User: The target is a DUF721 domain-containing protein from Porphyromonas, and the binder is an antibody Fv.

Target sequence: MKRYTSERVDALLNKMDDELPVLKAIKRQKALEEAWTKIPDKTLRQLEIKATINSDGVLILMCTSAVALDYVKRQRRFIEKFLFDFMLEWELSQIRMTLE

Starting design: VH: EVQLVESGGGLVQPGGSLRLSCAASGFKFRNNFMNWVRQAPGKGLEWVGQILYKARGYTTHYAESVKGRFTISRDDSKNSLYLQMNSLKTEDTAVYYCARLLNFPAYETYWGQGTTVTVSS VL: DIVMTQTPLSLSVTPGQPASISCKSSQSLLLSGGVNLLNWVLQKPGQSPQRLIYEASKRDSGVPDRFSGSGSGTDFTLKISRVEAEDVGVYYCMQGYDGYTFGQGTKLEIK

Structure prediction before any mutation:
């Protein structure tokens, strides 16, 4: 299904990103948002979480409550496995989970 | 088109060393985790290990059967993956594949054609 | 290393008949989010391995619906509802929870 064609497009985008760092950051954020909608865990998809990726590739998940933070921390291994696959070509380095 | 081409296989005596290479093309190699998998004659597939990308510190992981003897490295400027095999044993005899393996269907998995290593006295 | 044990190691099946392959892991492959990191892979004669099933039960793209996976935790099953000649090959379960580990393989033949 459709996922196989993204490899060739990603190769071309990588060349373009080397010339426009700001564009790369914007595309990486959009890729994160799209990946989040595909998380199998319905509770994670429904949580009010702000997510951003800094220039070092650190994904920062900012939760609005201690209960949400606890749930997200319990899901760390799953979130890492999922996002490192779905964001494979976007250079994630680590994931931090914090309160807003 | 994605291609993974292994090379460097051959005949070597027990206790010897050998270095395998895998040339990658057709995808963004530098951002991918890469794996070595082997298949002994008449046997099943055995994962050898993996190397992560630069942002993950090029961290490596190994199967217990090869830990301490094998070293995975990569050169992103050459789109190349390497396997340094030391202290080889007859049980290391196999076809060695480089591969991109995934848990989720975000992207395709890819396998090379393999290179044959024979460890025999 | 997580040990993956497949049974049977060999199957000989009349075309059109069902086949079932069992896979047991030495530890749970279930993530806290309810996802099992278990794949089924087929290596056809002379070909590279191809993924059939991911997350224990989901078919990969282009895989016929006669293939189905089930199970959770440590016990998993691959079923083929109607075996066809093109299904010949060696089937592996593969865990992705901690590194990767393949089962021994199940050789499927047509009798």
């Amino acid at each position: 299904m459709k996922r196989y064609t993204s490899e060739r497009v990603d190769a071309l985008l990588n060349k373009m990103d080397d010339e426009l760092p700001v564009l790369k950051a914007i595309k990486r954020q959009k890729a994160l948002e799209e990946a989040w909608t595909k998380i199998p865990d319905k509770t994670l998809r429904q949580l009010e979480i702000k997510a951003t990726i800094n220039s070092d590739g650190v994904l920062i998940l900012m939760c609005t409550s201690a209960v949400a933070l606890d749930y997200v921390k319990r899901q760390r291994r799953f979130i890492e496995k999922f996002l490192f696959d779905f964001m494979l070509e976007w250079e994630l380095s680590q994931i931090r989970m914090t309160l807003e | 088109e994605v291609q993974l081409v292994e090379s460097g296989g051959g005949l070597v005596q027990p206790g010897g060393s050998l270095r395998l290479s895998c040339a990658a093309s057709g995808f963004k190699f530098r951002n991918n985790f890469m794996n070595w998998v082997r298949q002994a004659p008449g046997k099943g597939l055995e994962w050898v290990g993996q190397i992560l990308y630069k942002a993950r510190g090029y961290t490596t992981h190994y199967a217990e059967s090869v830990k301490g003897r094998f070293t995975i490295s990569r050169d992103d400027s050459k789109n190349s993956l390497y396997l340094q095999m030391n202290s080889l044993k007859t049980e290391d005899t196999a076809v060695y594949y480089c591969a991109r393996l995934l848990n989720f269907p975000a992207y395709e998995t890819y396998w090379g054609q393999g290179t044959t290593v024979t460890v025999s006295s | 290393d997580i040990v993956m044990t497949q049974t049977p190691l060999s199957l000989s099946v009349t075309p059109g008949q069902p086949a079932s392959i069992s896979c047991k892991s030495s530890q749970s492959l279930l993530l806290s989010g309810g996802v099992n990191l278990l794949n089924w892979v087929l290596q056809k004669p002379g070909q590279s391995p191809q993924r059939l099933i991911y997350e224990a039960s989901k078919r990969d793209s282009g895989v016929p619906d006669r293939f189905s996976g089930s199970g959770s935790g440590t016990d998993f099953t691959l079923k083929i509802s109607r075996v066809e000649a093109e299904d010949v090959g060696v089937y592996y379960c593969m865990q992705g929870y901690d590194g990767y580990t393949f089962g021994q393989g199940t050789k499927l033949e047509i009798k």

How does this design sit on the target?

Reply: It lies along the helical stretch from R74 to E89 and the loop that follows. Target residues have no prefix, H: and L: mark the antibody's heavy and light chains, and numbering is sequential along each chain. All structures and outcomes here are computed predictions, untested by experiment.

At the centre, CDR-H3 sets H:F104 against F78, K81, F82, D85 and F86. CDR-H1 and CDR-H2 cover the end around L88 to S93, where H:R30 forms a salt bridge with E91. The light chain holds the other end, around Q75, R77 and F78.

User: What does H:Y53→L do?

Reply: It ranks lower than the starting design. In CDR-H2, the tyrosine rests against E91 and L92 and hydrogen-bonds to the L92 backbone. Leucine keeps no lasting contact, probably because it is shorter and lacks the hydroxyl.

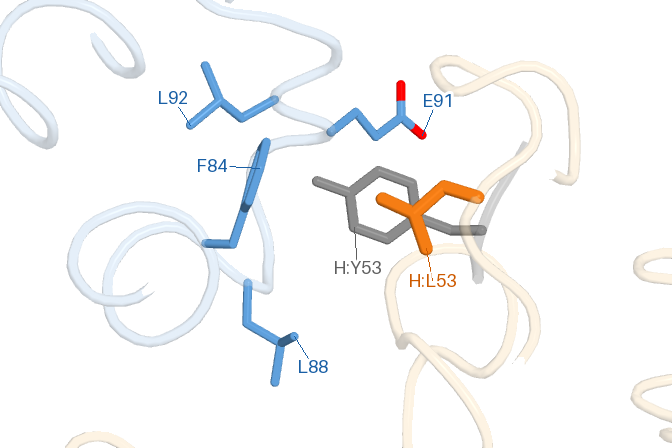
H:Y53→L near F84, L88, E91 and L92, with the old side chain gray, the new one orange and target residues blue. Throughout, dashed lines are the polar contacts of just the one model drawn; the discussion ignores those that don't recur across predictions.

User: What about H:Y110→H with L:D98→Q?

Reply: The pair is predicted to be harmless but no improvement, so the starting design stays. Neither residue at H:110 in CDR-H3 engages the target. In CDR-L3, L:D98 only grazes R77, and glutamine has no stable partner. Elsewhere, L:Y97 gains a hydrogen bond to R77, while contacts with F84 and P40 lapse.

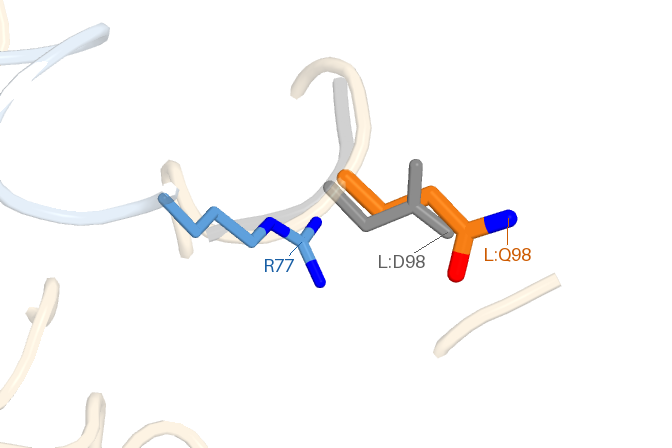
L:D98→Q beside R77.

User: And H:N31→R with H:F104→L?

Reply: This variant comes out behind in the prediction. In CDR-H1, arginine trades a hydrogen bond to the E89 backbone for salt bridges with D18 and E91, but approaches the similarly charged K24. Leucine keeps only F82 and D85 from the phenylalanine's patch. Either repulsion or reduced packing could be responsible.

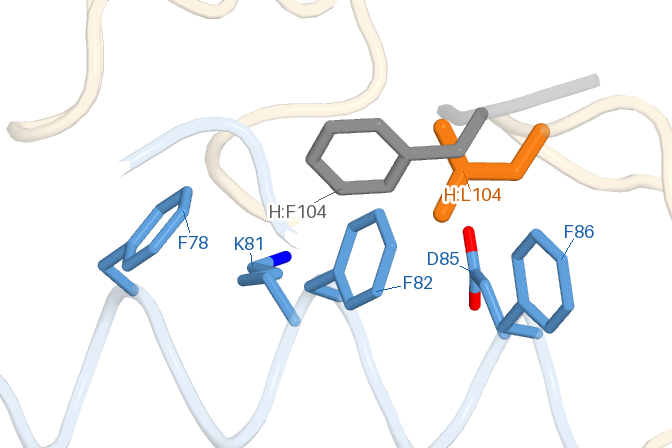
H:F104→L among F78, K81, F82, D85 and F86.

User: How do H:R56→T and H:N103→K fare together?

Reply: They rank far lower. Beforehand, H:R56 in CDR-H2 lies against F84 and S93 and bonds to the S93 backbone, while the backbone of H:N103 in CDR-H3 bonds to D85. The variant cannot be placed reliably on the target, so its contacts offer no explanation.

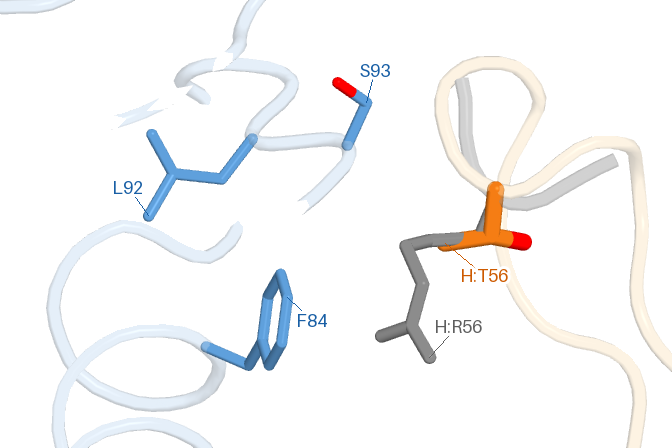
H:R56→T laid onto the earlier design's pose, near F84, L92 and S93.

User: What happens with H:N32→S and H:F33→Y?

Reply: This pair comes out ahead in the prediction and becomes the best design so far. Within CDR-H1, serine gives up the asparagine's contact with L88, and the ring at H:33 switches from F84 to L88. H:N31 also reaches L88, and H:R56 gains a salt bridge with E80. An aromatic ring may cover the hydrophobic leucine better than an amide does, though neither mutation can be credited alone.

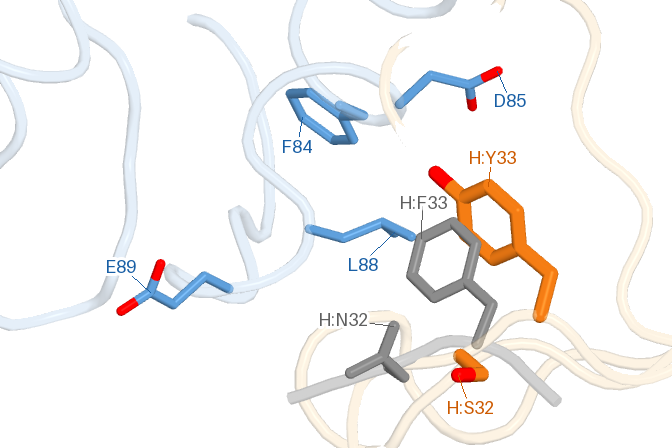
H:N32→S and H:F33→Y near F84, D85, L88 and E89.

User: What does adding H:P105→Q and L:L37→Q do?

Reply: The variant ranks level with the best design so far and is not kept. In CDR-H3, glutamine reaches F86 where proline had no regular contact, and L:37 in CDR-L1 touches K81 either way. H:N103 loses its backbone bond to D85, perhaps offsetting the gain.

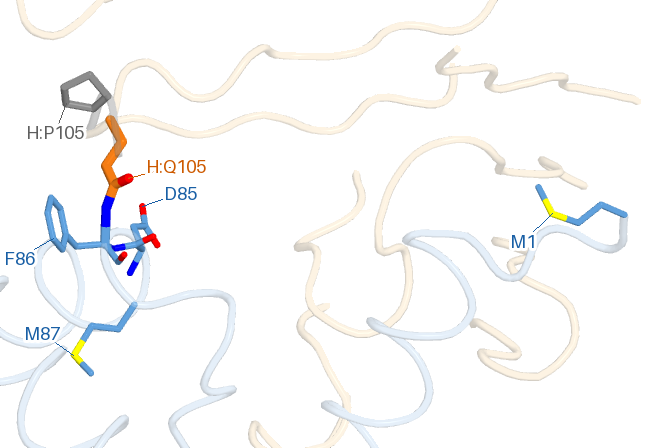
H:P105→Q near M1, D85, F86 and M87.

User: And H:N31→H?

Reply: It is predicted to be harmless, with no gain to carry forward. Asparagine here bonds to the L88 backbone, whereas histidine bonds to the E89 backbone and to E91. The salt bridge from H:R56 to E80 disappears, so this looks like an even exchange of polar contacts.

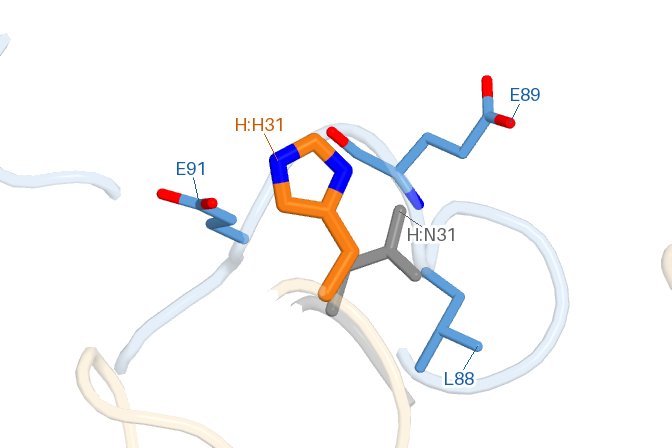
H:N31→H beside L88, E89 and E91.

User: What about H:R56→Y with L:G96→Q?

Reply: Together they are predicted to be very harmful. The arginine pairs with E80 and touches F84 and S93, and the glycine's backbone in CDR-L3 bonds to K81. The variant's placement is too uncertain to read new contacts from. Losing the charge or crowding the glycine's site might each matter.

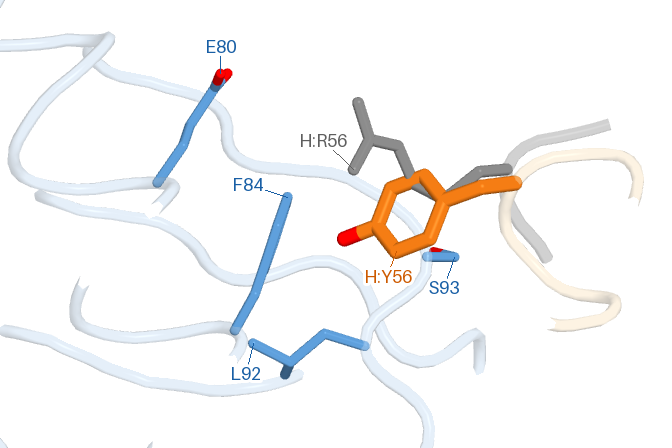
H:R56→Y near E80, F84, L92 and S93.

User: How does H:L102→S fare?

Reply: It ranks lower than the best design so far. This CDR-H3 leucine leans on D85, which serine only brushes. Although H:Y107 gains a bond to the L88 backbone, H:N103 loses its bond to D85, suggesting that leucine helps seat the loop.

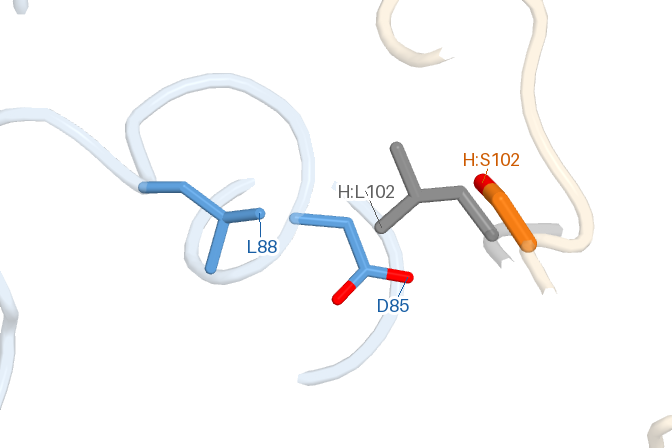
H:L102→S beside D85 and L88.

User: What does H:Y33→E do?

Reply: The mutation comes out behind in the prediction. Tyrosine covers L88, while glutamate finds no lasting partner. A carboxylate probably suits neither that hydrophobic side chain nor the acidic D85 nearby.

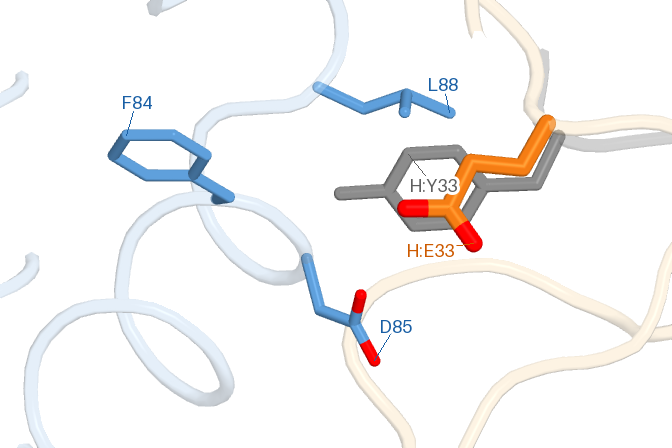
H:Y33→E near F84, D85 and L88.

User: And H:Y107→E?

Reply: The ranking is essentially unchanged, and tyrosine stays. Its ring in CDR-H3 lies against F86 and L88, whereas glutamate merely skims L88, and H:R56 loses its bridge to E80. The contacts do not explain why these losses cost so little.

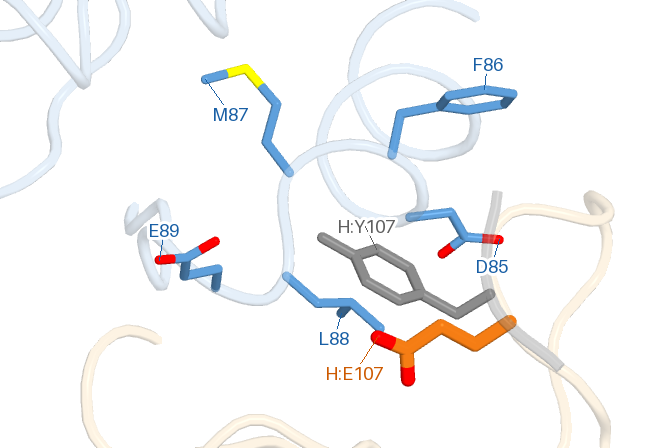
H:Y107→E alongside D85, F86, M87, L88 and E89.

User: What happens with L:G33→I?

Reply: It is predicted to be helpful and joins the best design so far. This CDR-L1 glycine offers only a backbone hydrogen bond to Q75, while isoleucine nestles against D41, Q75 and F78, plausibly filling vacant space. Across the interface, H:Y33 gains a bond to the F84 backbone, H:F104 meets F78 and H:A106 meets D85, though the E80 salt bridge goes.

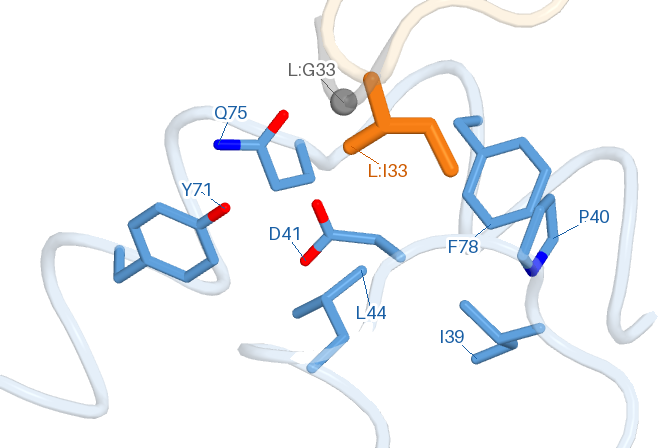
L:G33→I among target residues including P40, D41, Q75 and F78.

User: What about H:F104→Y?

Reply: It comes out about even in the prediction, so phenylalanine remains. Tyrosine preserves the packing with K81, F82, D85 and F86 and the backbone bond to D85, but misses F78. The shared aromatic ring seems to do most of the work.

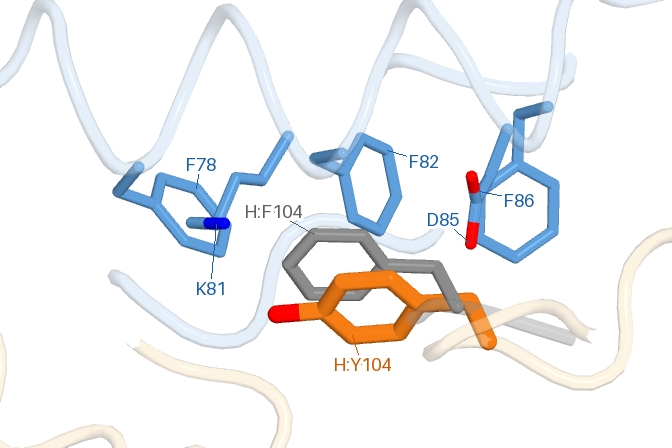
H:F104→Y with the old binder laid onto the new pose, near F78, K81, F82, D85 and F86.

User: How do H:N31→S and H:A106→P fare together?

Reply: They rank higher, and both are carried into the best design so far. Asparagine rests on L88 and E91, while serine sits against E89 and E91 and hydrogen-bonds to the latter. Proline keeps alanine's contact with F86, drops D85 and may stiffen CDR-H3. Meanwhile, H:Y33 gains hydrogen bonds to D85, H:K28 reaches E89 and H:F104 leaves F86. Either mutation or both could account for the gain.

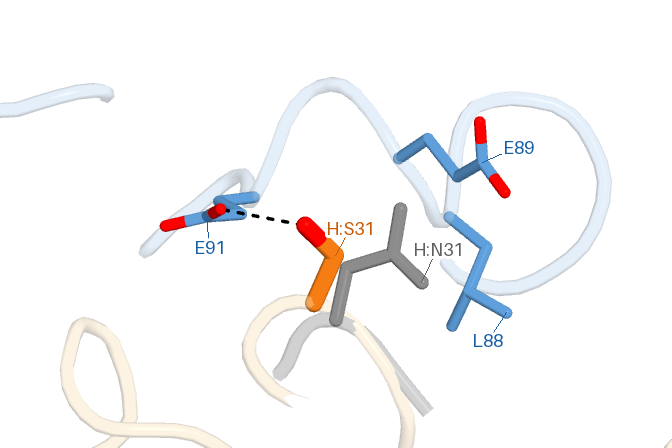
H:N31→S beside L88, E89 and E91.

User: And H:R100→K with H:F104→G?

Reply: This variant falls far behind in the prediction. In CDR-H3, lysine hardly reaches L88, where arginine rests. Glycine loses all the phenylalanine's contacts, with F78, K81, F82 and D85, and CDR-H1 loosens at F84 and E91. Removing the ring is a plausible cause, though the lysine may contribute.

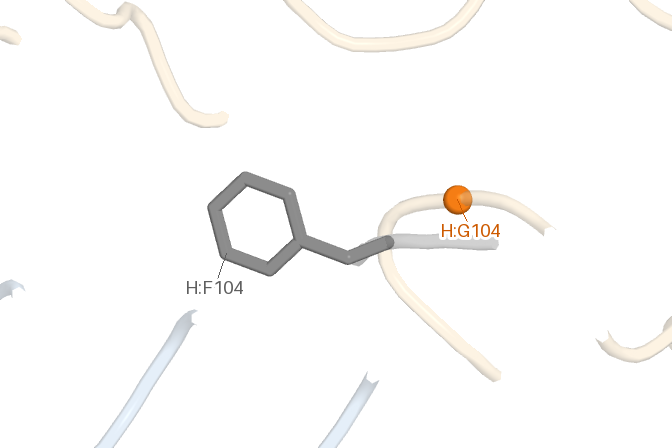
H:F104→G with the old binder laid onto the new pose and no target residue close enough to draw.

User: What does H:L102→V do?

Reply: It is predicted to be strongly harmful. Leucine now touches both D85 and L88, and valine holds neither. H:Y107 picks up contacts, but H:Y33 lets go of F84 and H:F104 of F78. Since serine also ranks lower here, leucine's reach and shape probably matter more than hydrophobicity alone.

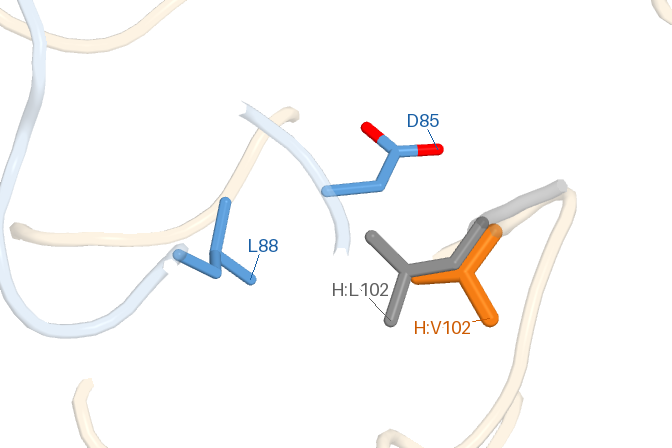
H:L102→V beside D85 and L88.

User: What about H:F104→K?

Reply: It ranks far lower than the best design so far. Of the ring's partners, lysine retains only F82, and H:Y33 loses its bonds to the backbones of F84 and D85. Even with acidic D85 nearby, a flexible positive side chain appears to be a poor substitute for a broad ring.

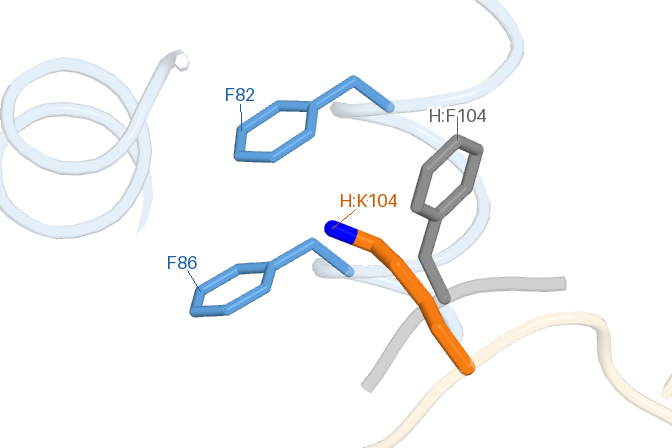
H:F104→K with the old binder laid onto the new pose, near F82 and F86.

User: Which design is best overall?

Reply: The one carrying H:N31→S, H:N32→S, H:F33→Y, H:A106→P and L:G33→I. It ranks far higher than the start, and its interface is predicted with confidence.

Final design: VH: EVQLVESGGGLVQPGGSLRLSCAASGFKFRSSYMNWVRQAPGKGLEWVGQILYKARGYTTHYAESVKGRFTISRDDSKNSLYLQMNSLKTEDTAVYYCARLLNFPPYETYWGQGTTVTVSS VL: DIVMTQTPLSLSVTPGQPASISCKSSQSLLLSIGVNLLNWVLQKPGQSPQRLIYEASKRDSGVPDRFSGSGSGTDFTLKISRVEAEDVGVYYCMQGYDGYTFGQGTKLEIK

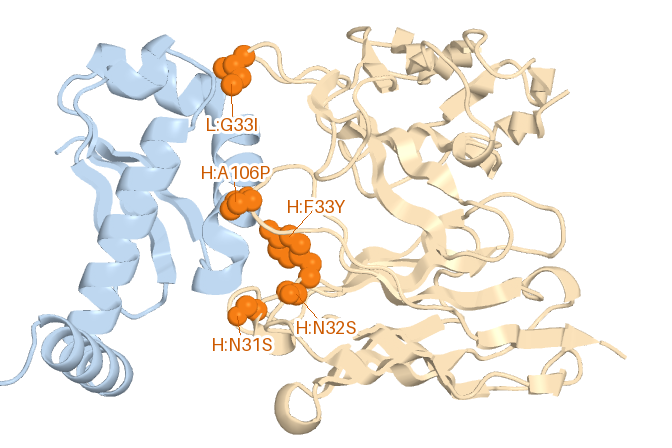
The whole final complex, with the target pale blue, the binder pale orange and side chains that differ from the start as orange spheres.

User: What does this target want from a binder?

Reply: The predictions favor an aromatic ring at H:104, phenylalanine or tyrosine, against the helix face around K81, F82 and D85, supported by leucine at H:102 reaching D85 and L88. To one side, they favor tyrosines at H:33 and H:53, which combine packing with hydrogen bonds to the target's backbone. To the other, they prefer isoleucine to glycine at L:33, beside D41, Q75 and F78.

Serines at H:31 and H:32 and proline at H:106 belong to favored pairs, so their individual worth is uncertain. Keeping H:R56 looks prudent, although its replacements also come only in pairs. There is more latitude at H:105, H:107, H:110, L:37 and L:98.

The predictions argue against shortening H:L102, exchanging H:Y53 for leucine, placing an acid at H:33, or giving up the aromatic ring at H:104.